# Substitutions in a minibinder against an ArsC family regulator

The target was an ArsC family transcriptional regulator from Cyanobacteriota.

Target sequence: MSDRLRVWSYNRCSTCRRALAWLQDRGQDHDLFDITSAPPLAADLAHAMDQLGRKALFNTSGQSYRALGAAAVKAMSDAEALEALSSDGKLIKRPFVICPDGTVLVGFKPEVWSETLSG

Starting binder sequence: NHVSMKDLITAKIKRAIAEKKAAYYYKKAEKDDSLDEKDQKALDYLLPIIRKYEEKIEKYKKILANQ

The predicted pose of the binder on its target:
Amino acid sequence: MSDRLRVWSYNRCSTCRRALAWLQDRGQDHDLFDITSAPPLAADLAHAMDQLGRKALFNTSGQSYRALGAAAVKAMSDAEALEALSSDGKLIKRPFVICPDGTVLVGFKPEVWSETLSG
Amino acid sequence: NHVSMKDLITAKIKRAIAEKKAAYYYKKAEKDDSLDEKDQKALDYLLPIIRKYEEKIEKYKKILANQ
């Protein structure tokens, strides 16, 4: 659908601000979404889960994850996890990025982003 | 096999130590609703340890109740 980099970000998150500054410094075009008001769809999250594994998607330091608890998250089916993640963007580790080629980036690691985005 | 009250107490202490360390990171995360990568790795290391000892505590309570 999109031939642009899609970035889900949380405004209060300093890691997200560093990632956005990094993209701007290199002139990388992107579409920006608020992860809480416009979270990734369940299909986007399922794609990410296939690529990175379920554990990589959860923001374990966040309030929403803490309210659920690690035991409850562990007990979820994959379908339940996708529903939870798509229904509450605070559960998703950010920044959450889908490249035009389908490559998923979660969390900001400049070395990884540089290799992935430089082609 | 055999579980003592000392084993249960030890598991509770180890859980409490790991929980106190995790609480430090949770407080640090309040402002951004997240942690930077280094701190997130530290919390991700602690959470399985807490779960491990929570499970041991429940297991040991059941075994001791039957001894």

All structures and binding effects described here were predicted by computation, and none was measured at the bench.

## The binder's loop and its flanking helices

Step 1 changed binder Ser34 to Asp and Asp44 to Met, and computed binding fell sharply from that of the starting design, which served as the baseline. Ser34, in the loop between the binder's helices, had only grazed the target, whereas Asp44, on the second helix, had hydrogen-bonded to target Thr60. Methionine is poorly suited to such a bond, but the variant could not be placed reliably, and neither substitution could be blamed alone.

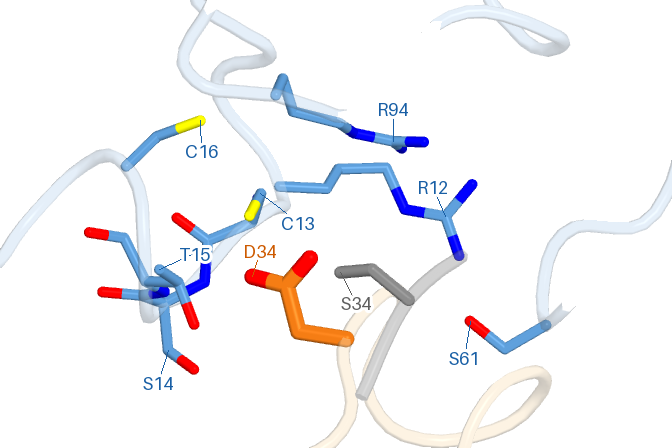
Ser34 to Asp overlaid on the baseline pose near target Cys13, Ser14 and Thr15, with the old side chain gray, the new one orange and target residues blue. Dashes in these pictures mark polar contacts in a single prediction; only those that persist from model to model count as bonds in the text.

In step 2, the binder carried Asp32 to Ser, Asp44 to Gln and Leu47 to Val, and it scored far below the baseline. Asp32 had rested against target Arg12 and Cys13 while hydrogen-bonding to the backbone and side chain of Ser14. Leu47 had only brushed target Thr60. Disturbing polar contacts in the loop and helix together may explain why no clear binding mode emerged.

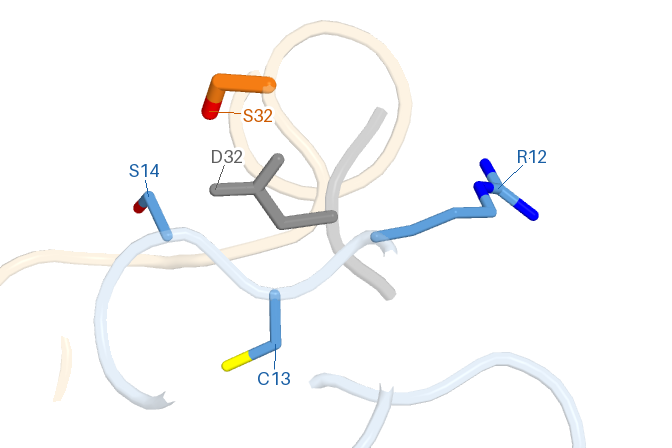
Asp32 to Ser, overlaid on the baseline pose beside target Arg12, Cys13 and Ser14.

Step 3 combined Ala29 to Thr, Asp32 to Glu and Glu55 to Ala, with a negative predicted effect. Binder Ala29 had sat against target Ser61, while Glu55 had no lasting partner. Threonine adds a branch, and glutamate holds its charge farther out than aspartate, so either might have spoiled a close fit, although the new geometry was uncertain.

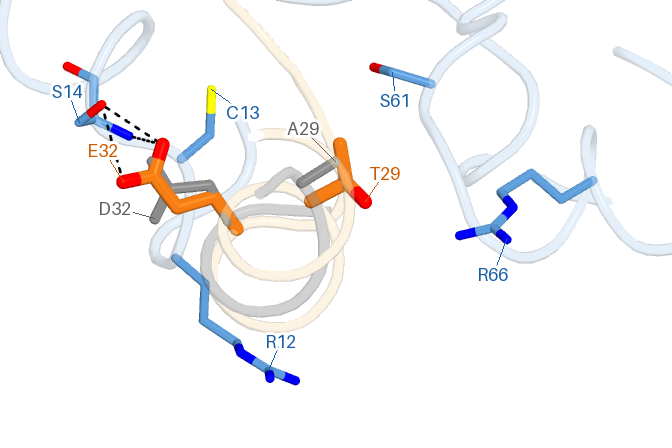
Asp32 to Glu and Ala29 to Thr, with target Arg12, Ser14, Ser61 and Arg66.

Ser34 to Asp and Asp44 to Glu, paired in step 4, were predicted to diminish binding. The loss was milder than in step 1, which differed only in having methionine at binder position 44. This suggested that a carboxylate suited the neighborhood of target Thr60 better than a nonpolar chain, though there was no dependable structure to confirm it.

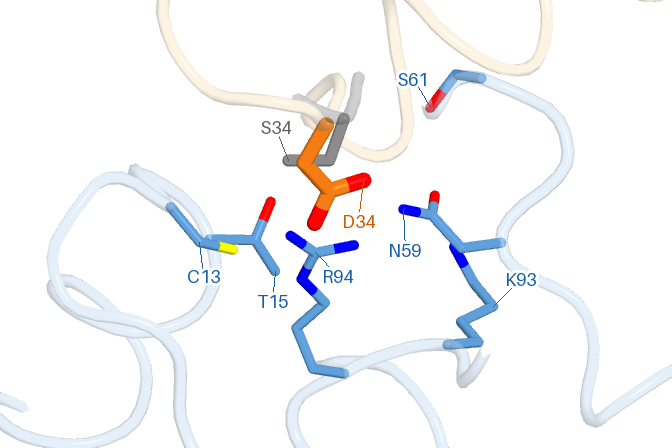
Ser34 to Asp among target Cys13, Thr15, Asn59, Ser61 and Arg94.

With Tyr26 to Arg and Leu47 to Ala in step 5, computed binding went down steeply. The ring of Tyr26, on the binder's first helix, had lain against target Arg66. Arginine would replace that flat surface with a like charge, while alanine would shrink the nonpolar surface near target Thr60. Both were plausible costs, but the variant's contacts remained unresolved.

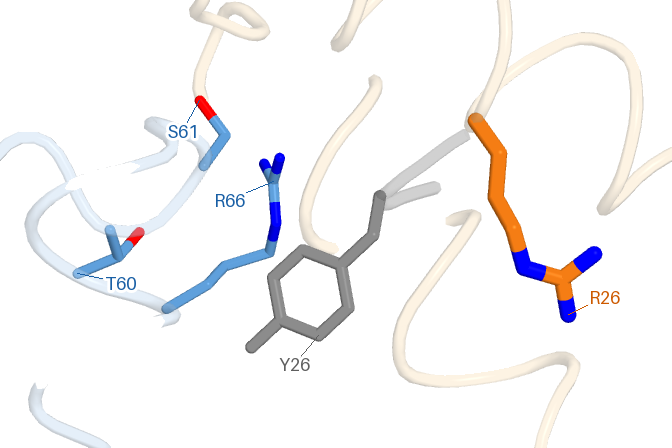
Tyr26 to Arg beside target Thr60, Ser61 and Arg66.

Step 6 introduced Leu43 to Ser and Arg51 to Tyr, leaving the binder less likely to bind, by the model. Arg51 had stood near the like charge of target Lys74, and Leu43 had covered target Ser61. Lost leucine packing may have outweighed any relief from repulsion, or tyrosine may itself have fitted poorly. The model gave no firm placement to separate these possibilities.

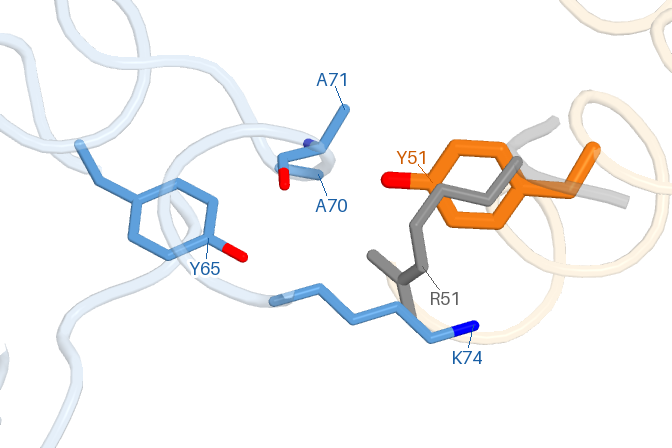
Arg51 to Tyr with target Tyr65, Ala70, Ala71 and Lys74.

## The loop against target Arg12, Ser14 and Ser61

The predicted effect of step 7, Asp32 to Leu with Leu35 to Thr, was strongly negative. A leucine side chain could not reproduce the hydrogen bonds from binder Asp32 to target Ser14. Binder Leu35 had met target Ser61 through both packing and a backbone hydrogen bond, and a shorter, branched threonine may have unsettled that arrangement. No convincing complex was obtained.

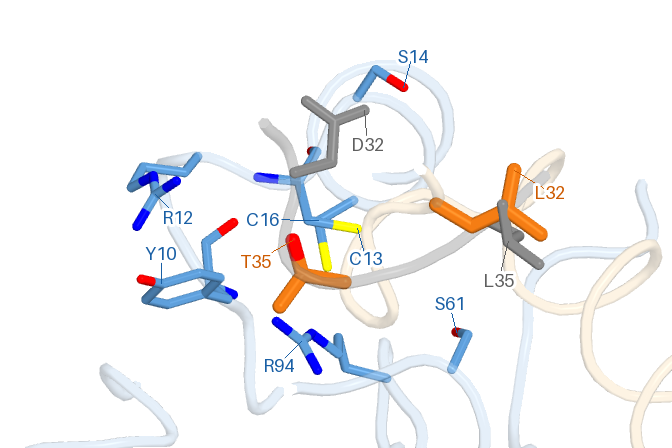
Asp32 to Leu and Leu35 to Thr, superimposed on the baseline pose near target Arg12, Ser14 and Ser61.

Step 8 changed Asp32 to Thr and Glu37 to Trp, and the variant scored well below the baseline. Besides altering the contact with target Ser14, it removed the charge through which binder Glu37 had formed a salt bridge with target Lys109. Its position was ill defined, so the share due to each loss was unknown.

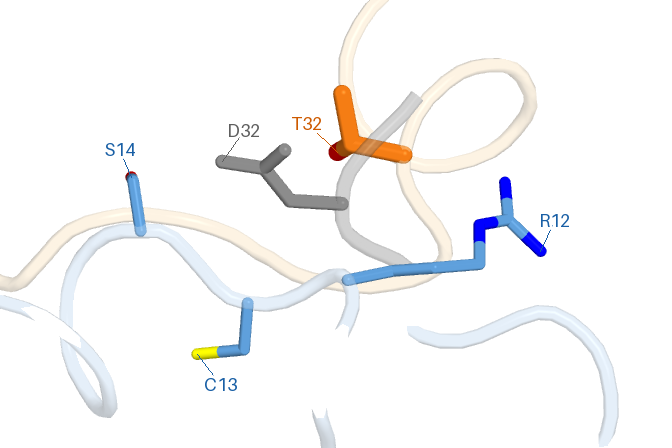
Asp32 to Thr, laid over the baseline pose beside target Arg12, Cys13 and Ser14.

Computed binding went down in step 9, which brought together Asp32 to Asn, Ser34 to Asp and Lys41 to Glu. The loop substitutions effectively moved a negative charge from binder position 32 to 34, while the charge reversal affected a residue with no stable target contact. Without a trustworthy structure, the contacts did not explain the decline.

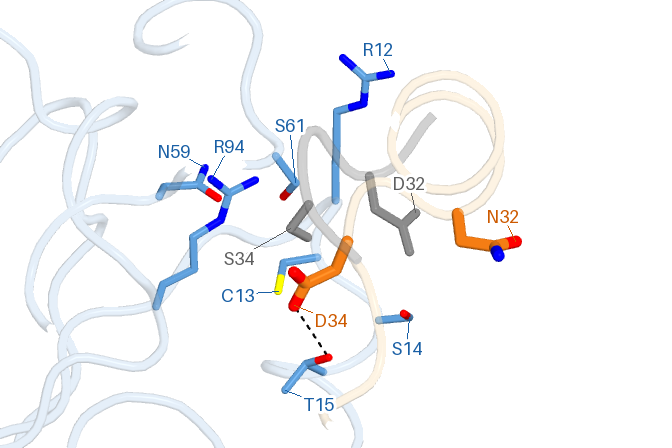
Ser34 to Asp and Asp32 to Asn, with target Arg12, Ser14, Thr15 and Arg94.

Step 10 comprised Lys31 to Ala, Leu35 to Val and Leu47 to Ile, and was predicted to diminish binding greatly. Binder Lys31 and Leu35 had used their backbones to hydrogen-bond to target Arg12 and Ser61, respectively. Such bonds can survive a substitution, but valine and isoleucine branch close to the main chain and may have altered its preferred shape. The variant's placement was too uncertain to tell.

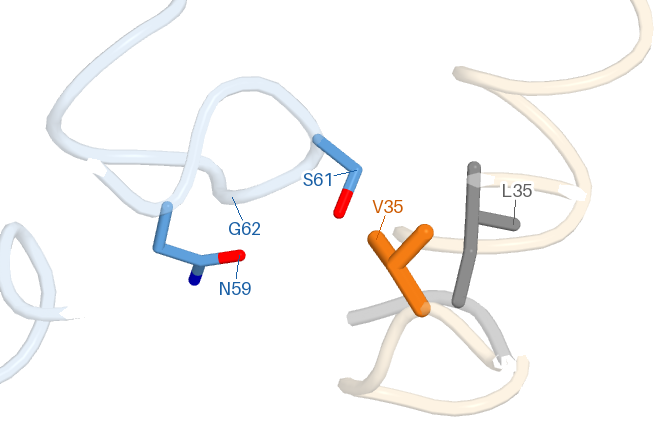
Leu35 to Val, overlaid on the baseline pose near target Asn59, Ser61 and Gly62.

## The site around target Arg94

Asp33 to Phe, Leu47 to Phe and Glu55 to Gly made the step 11 variant far less likely to bind, by the model. Binder Asp33 had formed a salt bridge with target Arg94, touched Gly62 and hydrogen-bonded to the backbone of Gln63. Its own backbone had bonded to target Asn59 and Arg94. An uncharged ring seemed a poor match for so polar a site, and glycine may also have loosened the second helix. No definite docking arrangement emerged.

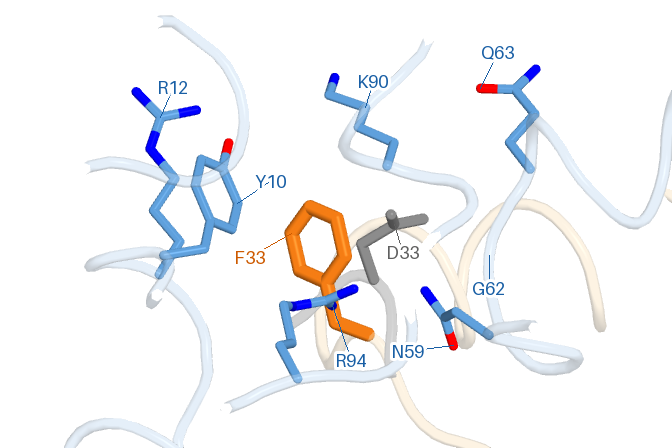
Asp33 to Phe among target Asn59, Gly62, Gln63, Lys90 and Arg94.

In step 12, Asp32 to Tyr and Asp33 to Gln had a large negative predicted effect. The binder gave up neighboring carboxylates that had faced target Arg12 and Arg94, and the model could no longer position it with confidence. Glutamine can hydrogen-bond but cannot form a salt bridge, and the bulk of tyrosine may have added to the cost.

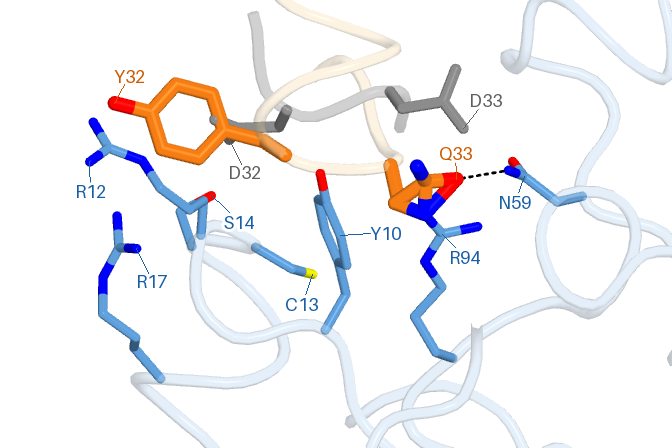
Asp33 to Gln and Asp32 to Tyr, with target Arg12, Ser14, Asn59 and Arg94.

Step 13 changed Lys31 to Tyr, Asp33 to Asn and Asp36 to Tyr, and computed binding dropped heavily. Asparagine kept the size of binder Asp33 but lacked its charge, while Asp36 had only skimmed target Thr15 and Arg18. The new contacts could not be assigned. Every replacement of Asp33 had now accompanied a large loss, suggesting that its pairing with target Arg94 mattered, although none was tested alone.

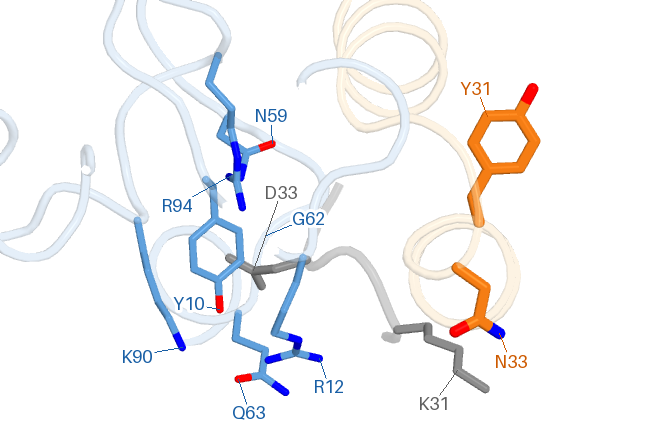
Asp33 to Asn and Lys31 to Tyr, superimposed on the baseline pose near target Arg12, Gln63 and Arg94.

## The target helix at Ser14 and the surface around Thr60

Ser34 to Asp with Glu54 to Thr, in step 14, left computed binding essentially unchanged. Binder Asp34 settled against target Cys13 and hydrogen-bonded to the backbone and side chain of Thr15. Binder Thr54 and Arg51 met target Ala71, and binder Tyr26 gained a bond to the backbone of target Thr60. However, binder Asp32 lost its contacts with target Cys13 and the Ser14 backbone, and binder Leu35 lost its hydrogen bond to target Ser61. Gains and losses apparently cancelled, and the starting design remained the baseline.

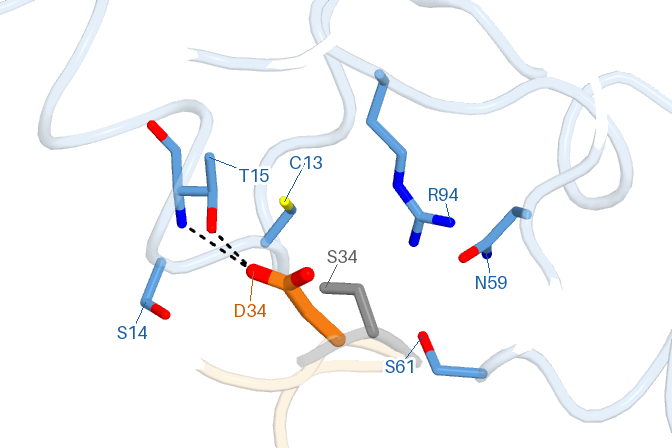
Ser34 to Asp beside target Cys13, Ser14 and Thr15.

The step 15 variant, carrying Asp32 to Asn and Gln40 to Arg, scored far below the baseline. Binder Gln40 had hydrogen-bonded to target Thr60 and Ser61, a role suited to a neutral amide that can both donate and accept. The longer, charged arginine may not have fitted there, but no reliable complex was available to show it.

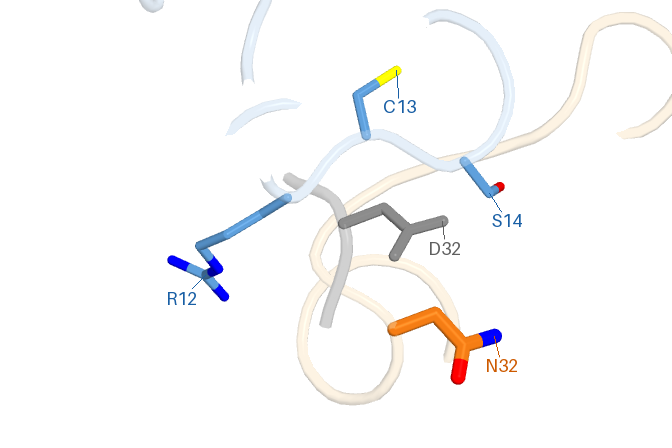
Asp32 to Asn, laid over the baseline pose near target Arg12, Cys13 and Ser14.

Step 16 paired Tyr26 to Trp with Asp32 to Asn and was predicted to boost binding greatly. Binder Trp26 kept the contact with target Arg66, extended over Ser61 and hydrogen-bonded to the backbone of Thr60. An indole offers both a broad face and an NH donor, which probably suited this surface. Binder Asn32 lay against target Ser14, with a backbone-to-backbone bond replacing the earlier side-chain bonds.

The binder also shifted as a whole. Its Glu19 formed a salt bridge with target Arg66, and its Glu30 bonded to target Gln63, while its Asp33 traded contacts with target Asn59, Gly62 and Gln63 for packing against Cys13. Because Asn32 had appeared in the losses of steps 9 and 15, tryptophan seemed the likelier contributor, but it was not isolated. Both substitutions entered the new baseline.

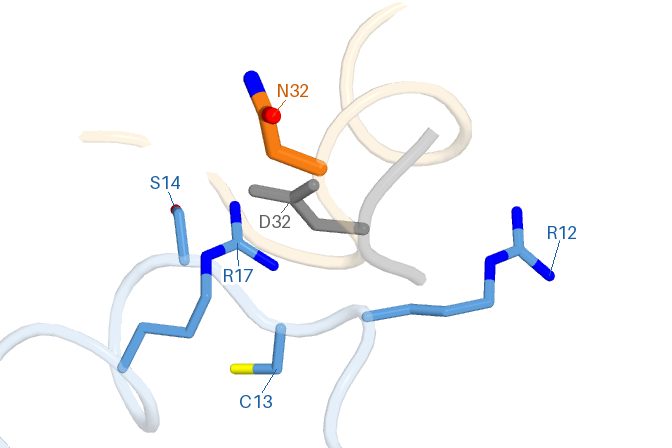
Asp32 to Asn with target Arg12, Cys13, Ser14 and Arg17.

In step 17, Ala11 to Pro, Ser34 to Asp and Arg51 to Val were added, and computed binding went up. Where binder Ser34 had bonded only to target Ser14, Asp34 touched Cys13 and hydrogen-bonded to the backbones and side chains of Ser14 and Thr15. These residues begin a target helix, where exposed backbone NH groups generally welcome a carboxylate.

Binder Val51 preserved the packing against target Ala70, Ala71 and Lys74 without placing a positive charge beside the lysine. Binder Glu55 gained a salt bridge to that lysine, and Trp26 and Leu47 reached target Tyr65 and Ala70, respectively. The binder's Glu19 salt bridge was lost, as were the contacts of its Asn32 with target Ser14, and Pro11 made no persistent contact. The credit could not be divided, and all three substitutions were carried into the baseline.

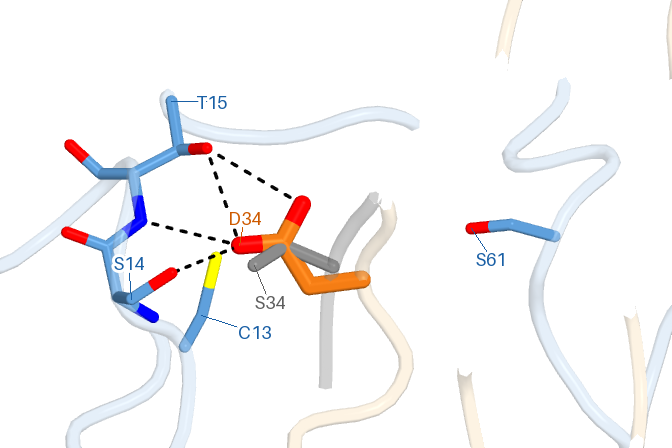
Ser34 to Asp with target Cys13, Ser14, Thr15 and Ser61.

## The target surface from Tyr65 to Lys74

Step 18 changed Leu47 to Lys and Val51 to Met, making the design much less likely to bind, by the model. Binder Leu47 had nestled against target Thr60, Tyr65 and Ala70, next to the patch covered by Val51. Lysine would bring a charge into this largely nonpolar contact, and methionine might need more room than valine. Both explanations remained tentative because the variant had no well-defined position.

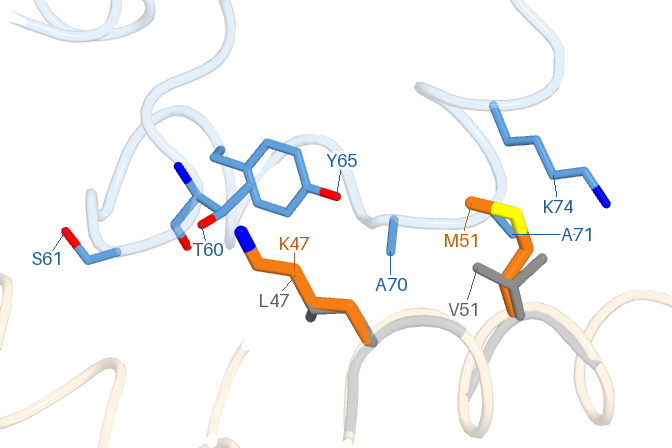
Leu47 to Lys and Val51 to Met, overlaid on the baseline pose near target Thr60, Tyr65, Ala70 and Lys74.

For step 19, Trp26 to His, Asp34 to Ser and Glu54 to Ser, the predicted effect was negative. Binder His26 retained the bond to target Thr60 and the packing against Ser61 and Arg66, but no longer contacted Tyr65 or Gln63. Binder Ser34 gave up the hydrogen bonds to target Ser14 and Thr15. Target Ala71 was only lightly touched by binder Ser54 and lost its contact with Val51. The smaller side chains seemed to thin the interface in several places, and the baseline was kept.

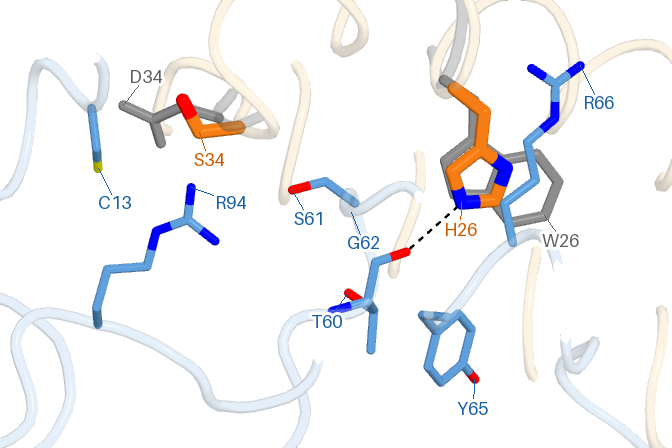
Trp26 to His and Asp34 to Ser, with target Cys13, Thr60, Ser61, Tyr65 and Arg66.

## The interface as a whole

The best design was that of step 17, whose predicted binding stood far above that of the start. It carried Ala11 to Pro, Tyr26 to Trp, Asp32 to Asn, Ser34 to Asp and Arg51 to Val.

Final binder sequence: NHVSMKDLITPKIKRAIAEKKAAYYWKKAEKNDDLDEKDQKALDYLLPIIVKYEEKIEKYKKILANQ

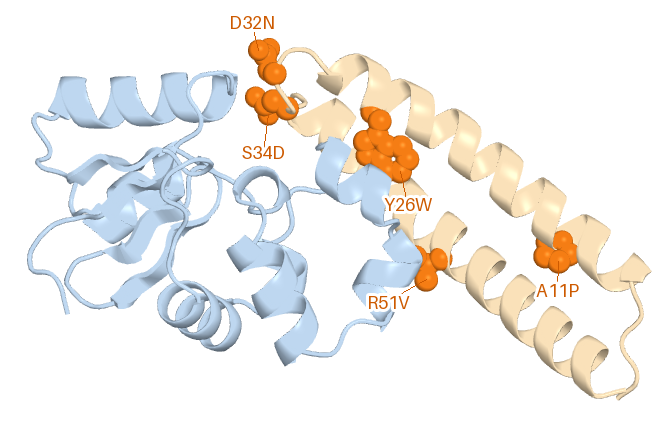
The final complex, with the target pale blue, the binder pale orange and the side chains that differ from the start as orange spheres.

The predictions favored a binder loop with short acidic side chains in specific places: Asp33 paired with target Arg94, and Asp34 capping the target helix at Ser14 and Thr15. Asp34 was part of a gain only once Trp26 and Asn32 were present, so its value may depend on its surroundings. Binder position 32 did not require a charge, but asparagine was the only replacement found in an improved design.

On the binder's helices, the model favored a large aromatic hydrogen-bond donor at position 26, spanning target Thr60, Ser61, Tyr65 and Arg66. Binder Ala29, Leu35 and Leu43 supplied nonpolar packing around target Ser61, and the polar Gln40 and Asp44 bonded to target Thr60. Aliphatic residues at binder positions 47 and 51 covered the target patch around Ala70, with binder Glu54 against target Ala71 and binder Glu55 paired with target Lys74.

Because the substitutions came in groups, the cautions were inferences too. The predictions argued against neutralizing binder Asp33, putting arginine or a small ring at position 26, shortening Leu35 or Leu43, replacing Gln40 or Asp44, and bringing positive charge to positions 47 or 51.